User: My target is an SCP domain-containing protein from Streptomyces.

Target sequence: MTSNDLLATAAQRHSADMASRDYFSHTSPDGTDPGDRITAAGYRWSTYGENIAKGQRTPADVMKSWMDSPGHRANILNCSFKEMGIGKQDSGGGPVWTQKFGAR

Starting minibinder: MKAKEFVEKFLELAKKHPGIPLSKIAMALLEEAMEEPSEEMPNAFLIVFTILYRHYEETKSKEEKEGLKEFTKKAEEYAKRLEELEKKR

A model of the two together, with the target as the first chain:
Amino acid sequence: MTSNDLLATAAQRHSADMASRDYFSHTSPDGTDPGDRITAAGYRWSTYGENIAKGQRTPADVMKSWMDSPGHRANILNCSFKEMGIGKQDSGGGPVWTQKFGAR
Amino acid sequence: MKAKEFVEKFLELAKKHPGIPLSKIAMALLEEAMEEPSEEMPNAFLIVFTILYRHYEETKSKEEKEGLKEFTKKAEEYAKRLEELEKKR
Repeated sequence: MTSNDLLATAAQRHSADMASRDYFSHTSPDGTDPGDRITAAGYRWSTYGENIAKGQRTPADVMKSWMDSPGHRANILNCSFKEMGIGKQDSGGGPVWTQKFGAR
Repeated sequence: MKAKEFVEKFLELAKKHPGIPLSKIAMALLEEAMEEPSEEMPNAFLIVFTILYRHYEETKSKEEKEGLKEFTKKAEEYAKRLEELEKKR
């Protein structure tokens, strides 16, 4: 698994949007989903996944929370995902984190 | 050390040294990164954490489990170091 700049761009955009418009969801208020966002960033995908978190202040806390959550853990352990990007945005309720996965 | 450089070095060393536990490579790079902490590093740590957790689940290596605990502890020390630097700004 490797990092990808397009996935990181999409992840940062989603974290920033959740912070600025004060929502926490895979689906943006305008109805766009995780696949729409990575497509908009220029990532051509055959498969994708997304994990989000809000409030955890450190990467270690975020990882613990995701690994303790079956749906998030399944994304992390899914070997079909070959690339990853991370976004983090500070907000009044703590940092908002987005992890994007993909394969081309 | 910059976040992108941290991840790139980790992946390069993992390919070059398949006999070295991934958690040991991660720990060595984190110790180097402690010399100049950066606000950008949390994203790099998440990427490396994801790789380490996936690797542990594939191998069930006791060495990788213990190394992951040590990496976690050092990453928390990194976060404390950043907080101290931010208070001085």

Where does the binder sit?

Reply: Its helix 3 lies across a largely hydrophobic patch of target helices and strands, including P59, M63, M84, I86 and W97. Binder helices 1 and 4 touch the edges. All structures and binding effects here are computed predictions, not laboratory measurements.

User: Round 1 makes the replacement N43L in binder helix 3. What happens?

Reply: Predicted binding stays about the same. Leucine keeps asparagine's contact with target I86 and reaches G87 and K88, but binder P42 loses target W97, perhaps cancelling the gain. The start remains the running best.

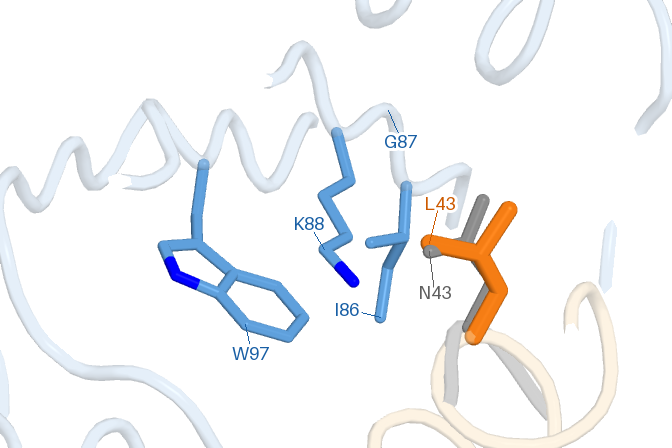
N43L beside target I86, G87, K88 and W97, with the old side chain gray, the new one orange and target residues blue. Here and below, any dashes link polar atoms that lie close in one sampled model; the description keeps to bonds found in a majority of the models.

User: What about F49Y with T72W?

Reply: The pair is predicted to weaken binding greatly. On binder helix 3, tyrosine meets target P59, A60 and M63 as phenylalanine does. On helix 4, threonine only grazes target A60, whereas tryptophan lies against A60, M63 and K64. A hydroxyl in a nonpolar patch or the added bulk could be responsible, but neither is tested alone.

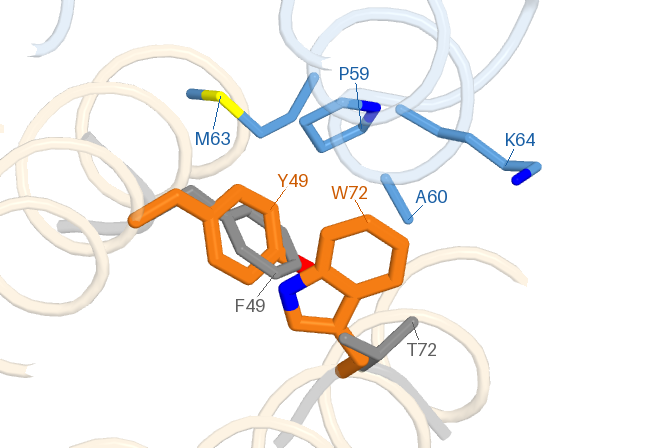
F49Y and T72W with target P59, A60, M63 and K64.

User: And R54W with E57L, further along helix 3?

Reply: These are predicted to weaken binding sharply. Binder R54 hydrogen-bonds to the target backbone at I76, N78 and F81, and binder E57 forms a salt bridge with target R73. The hydrophobic replacements cannot reproduce that network, which may be why the variant cannot be placed reliably on the target.

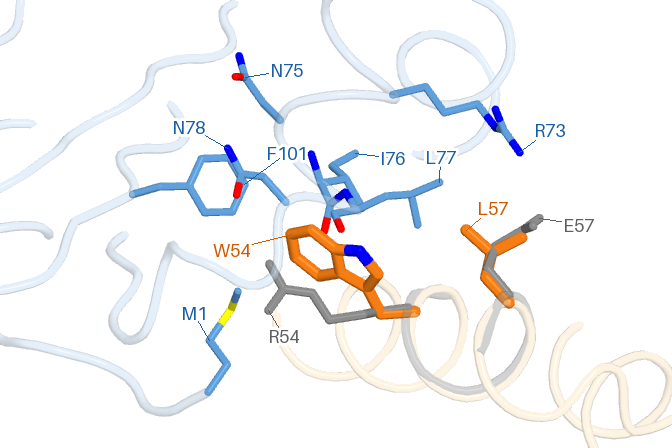
R54W and E57L, overlaid on the earlier design's pose, with target M1, R73, N75, I76, L77, N78 and F101.

User: What does T50I do in the middle of that helix?

Reply: It is predicted to weaken binding greatly. Threonine touches target M84 and hydrogen-bonds to Q99. Isoleucine adds target M63, I76 and F101 but gives up that bond, while binder P42, F45 and L46 lose target W97, P59 and W66, respectively. The site seems to prefer a small polar group to extra hydrophobic bulk.

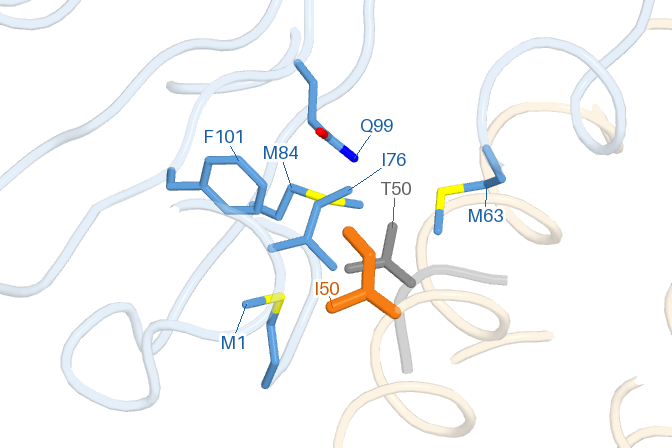
T50I among target M1, M63, I76, M84, Q99 and F101.

User: How does E57H fare?

Reply: Predicted binding is essentially unchanged. Histidine stays against target L77 without the salt bridge to R73, suggesting that this charge pair contributes little.

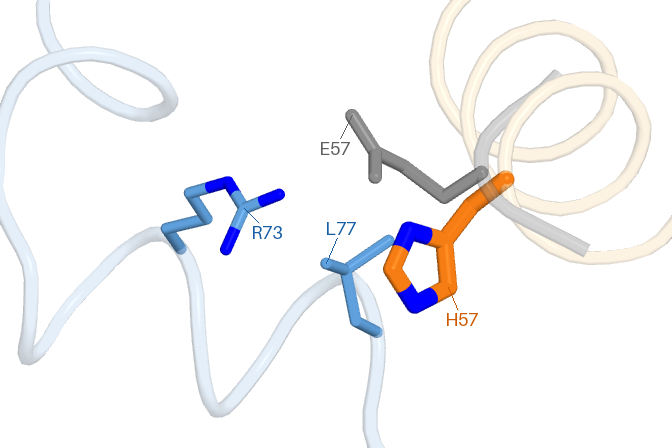
E57H with target R73 and L77.

User: Round 6 combines P42F and R54E. What follows?

Reply: Binding is predicted to weaken severely, and the variant's placement is too uncertain to assign contacts. In the running best, proline rests on target P59 and W97. Glutamate cannot donate arginine's hydrogen bonds to the target backbone, a plausible cause, although binder R54 changes alongside another residue both here and in round 3.

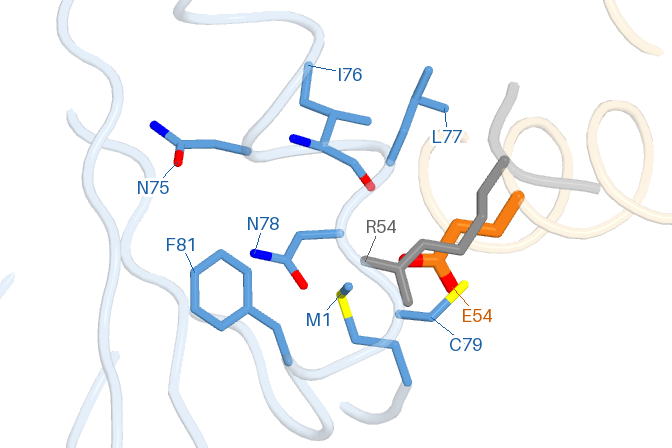
R54E with target M1, N75, I76, L77, N78, C79 and F81.

User: And E57M?

Reply: It makes no appreciable difference to predicted binding. Like histidine, methionine keeps target L77 and forgoes the bridge to R73, so the negative charge looks dispensable.

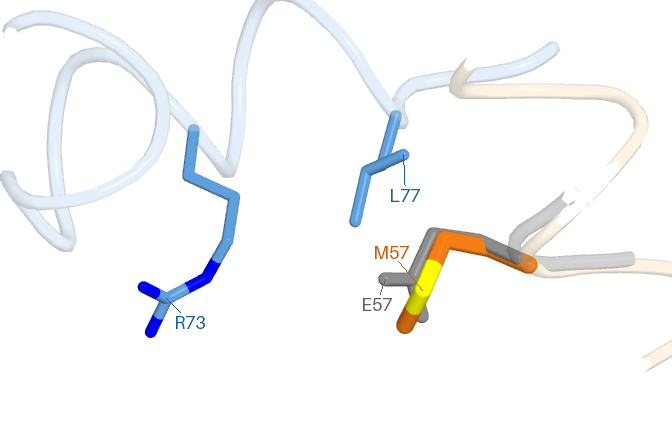
E57M beside target R73 and L77.

User: What about P42T with N43Y, early in helix 3?

Reply: Predicted binding holds level. Threonine retains proline's contacts with target P59 and W97, and tyrosine reaches target G87 as well as I86. Binder E39 gains a salt bridge to target K88, but binder L11 and L46 lose target T2 and W66, respectively. These shifts may balance out.

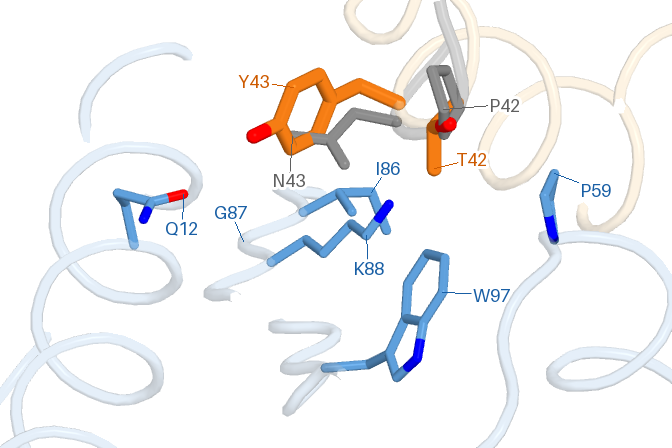
P42T and N43Y with target Q12, P59, I86, G87, K88 and W97.

User: Round 9 pairs F49D with E57M. How does that go?

Reply: Together they are predicted to weaken binding greatly. Phenylalanine covers target P59, A60 and M63, whereas aspartate keeps only M63. Methionine again rests on target L77 without the bridge to R73. Since E57M alone is neutral, F49D is the likely cause, as it puts a short, charged side chain against a nonpolar surface.

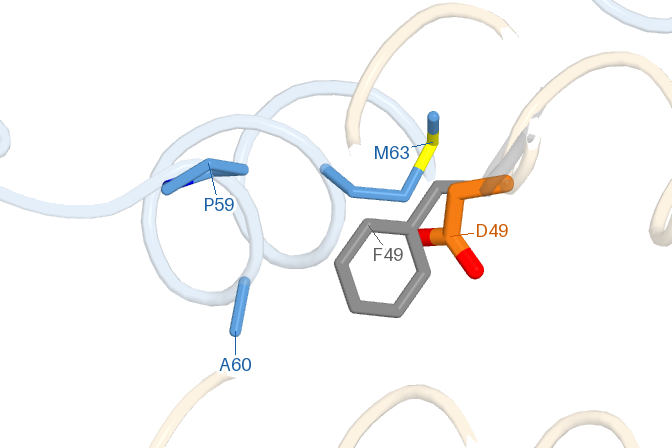
F49D with target P59, A60 and M63.

User: What does L11Y do on helix 1?

Reply: Modelled binding hardly moves, so the start is still the running best. Tyrosine keeps leucine's contact with target T2 and hydrogen-bonds to the backbone of M1. The contacts do not explain why that brings no benefit.

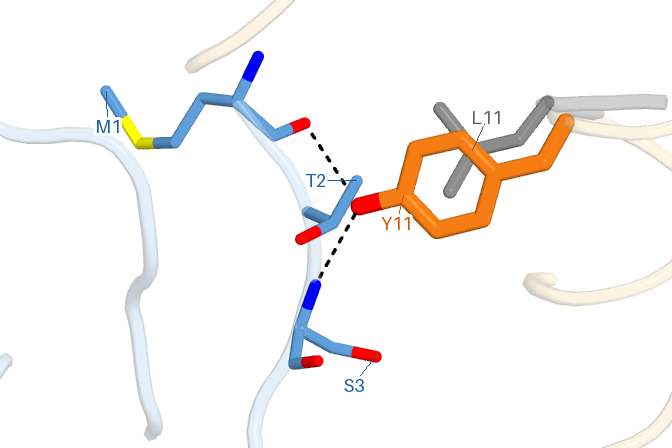
L11Y with target M1, T2 and S3.

User: And F45I on helix 3?

Reply: This is predicted to strengthen binding, and it becomes the running best. Both side chains touch target P59, so the contacts alone do not explain the gain. Compact, branched isoleucine may fit the proline ring better.

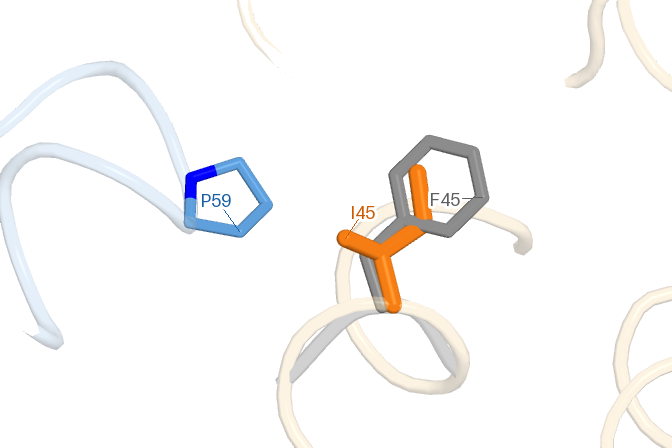
F45I beside target P59.

User: What about I45A?

Reply: Alanine is predicted to weaken binding, so I45 stays. It still reaches target P59, but a methyl group probably covers too little of the ring. Of the three side chains, the middle-sized one fares best.

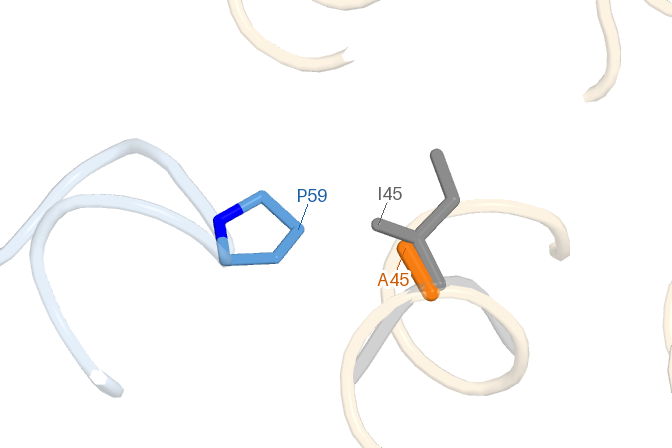
I45A beside target P59.

User: How do L11E and N43T fare together?

Reply: They are predicted to strengthen binding, and both join I45 in the running best. Glutamate keeps target T2 and adds hydrogen bonds to the backbone and side chain of S3. Threonine gives up the bond that asparagine makes to the target I86 backbone in the F45I design, but touches I86, G87 and K88. Binder E76 also no longer sits near the like-charged target D61. Any of these could help, and neither replacement is isolated.

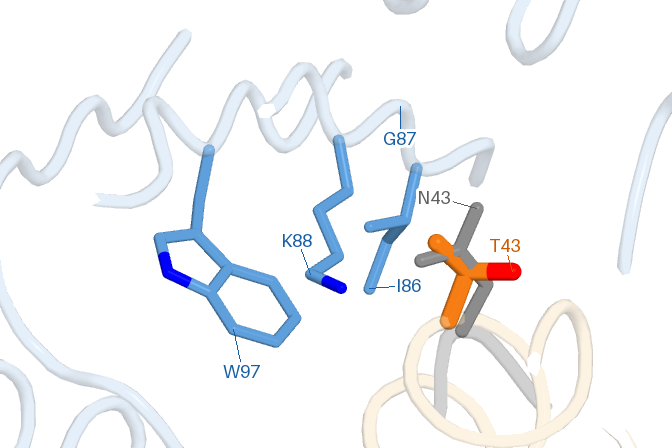
N43T with target I86, G87, K88 and W97.

User: And E57F?

Reply: Predicted binding is about equal. Phenylalanine trades the bridge to target R73 for contact with M67 and keeps L77, apparently an even exchange. The running best retains E57.

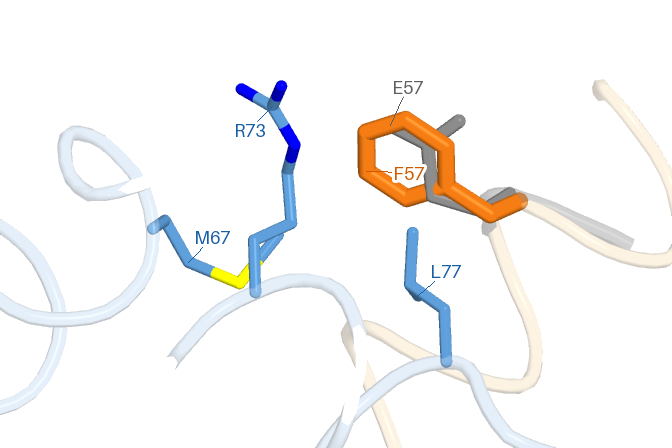
E57F with target M67, R73 and L77.

User: What does F49M do?

Reply: It leaves predicted binding much as it is. Methionine loses target P59 but keeps A60 and M63, so an aromatic ring seems unnecessary.

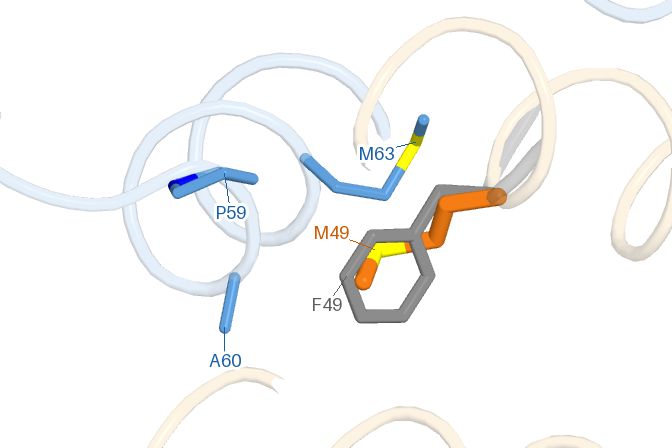
F49M with target P59, A60 and M63.

User: And A79M on helix 4?

Reply: No real change in binding is predicted. Methionine extends alanine's contact with target T58 to P59, without evident benefit.

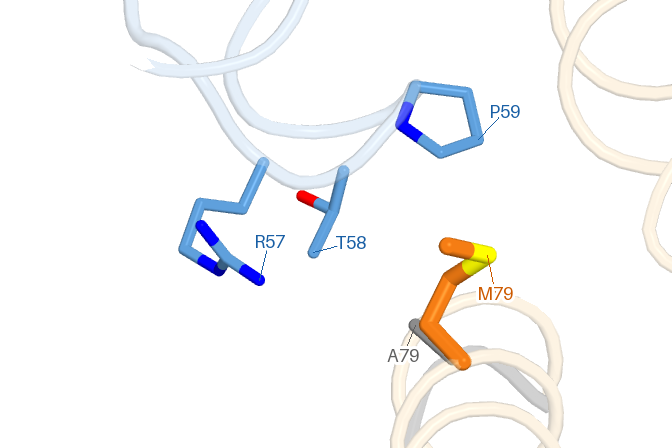
A79M with target R57, T58 and P59.

User: What about F49L with E57F?

Reply: Predicted binding stays level. Leucine keeps target P59 and M63 but loses A60, while phenylalanine again meets target M67 and L77. Binder position 49 appears to accept several nonpolar shapes, whereas both variants with a polar group there, tyrosine or aspartate, fare poorly.

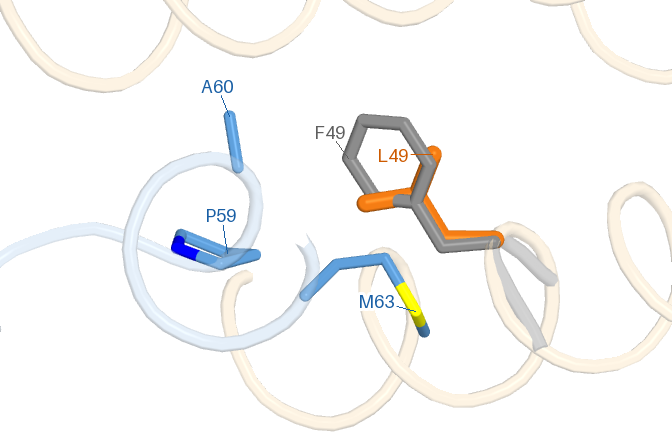
F49L with target P59, A60 and M63.

User: And E11A with A79Y?

Reply: The pair is predicted to weaken binding, so neither is carried forward. Alanine loses glutamate's hold on target T2 and S3, while tyrosine keeps target T58 and hydrogen-bonds to the R57 backbone. Binder E76 again approaches target D61. The lost bonds or that repulsion may outweigh the gain.

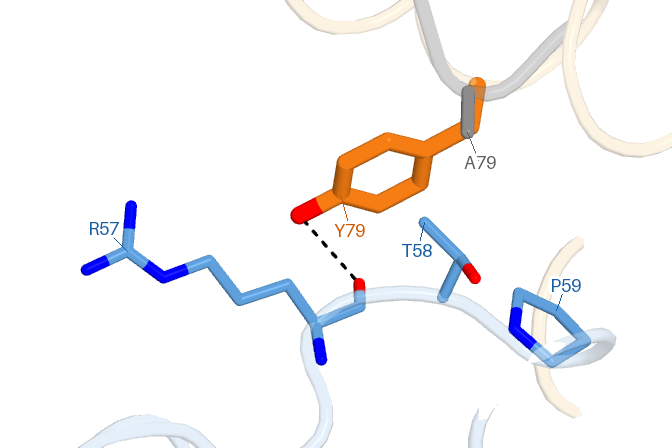
A79Y with target R57, T58 and P59.

User: Which design is best overall?

Reply: The one carrying L11E, N43T and F45I, which together are predicted to strengthen binding greatly over the start, with a confidently modelled interface.

Final sequence: MKAKEFVEKFEELAKKHPGIPLSKIAMALLEEAMEEPSEEMPTAILIVFTILYRHYEETKSKEEKEGLKEFTKKAEEYAKRLEELEKKR

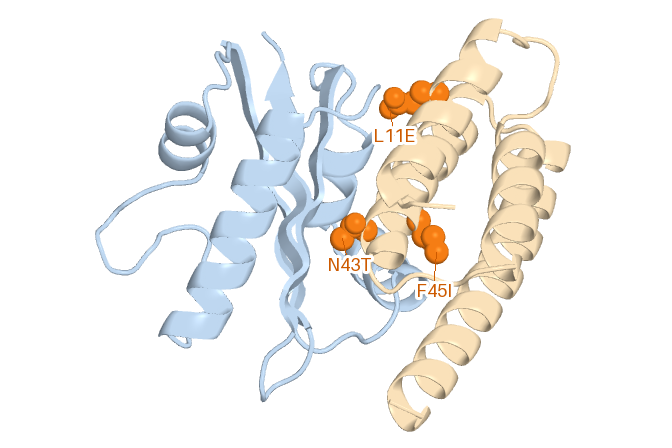
The final complex, with the target pale blue, the binder pale orange and side chains that differ from the start as orange spheres.

User: What does this target want from a binder?

Reply: The predictions favor a hydrophobic face on helix 3, with binder L46, I47 and Y53 covering the target's nonpolar patch, a mid-sized hydrophobic side chain at 45 and a nonpolar one at 49. They favor small, polar T50 bonding to target Q99, and probably R54 bonding to the target backbone. Binder E11 and T43 are favored as a pair, while position 57 is tolerant. The predictions disfavor alanine at 45, aspartate at 49, isoleucine at 50, F49Y with T72W, and the combinations that remove R54.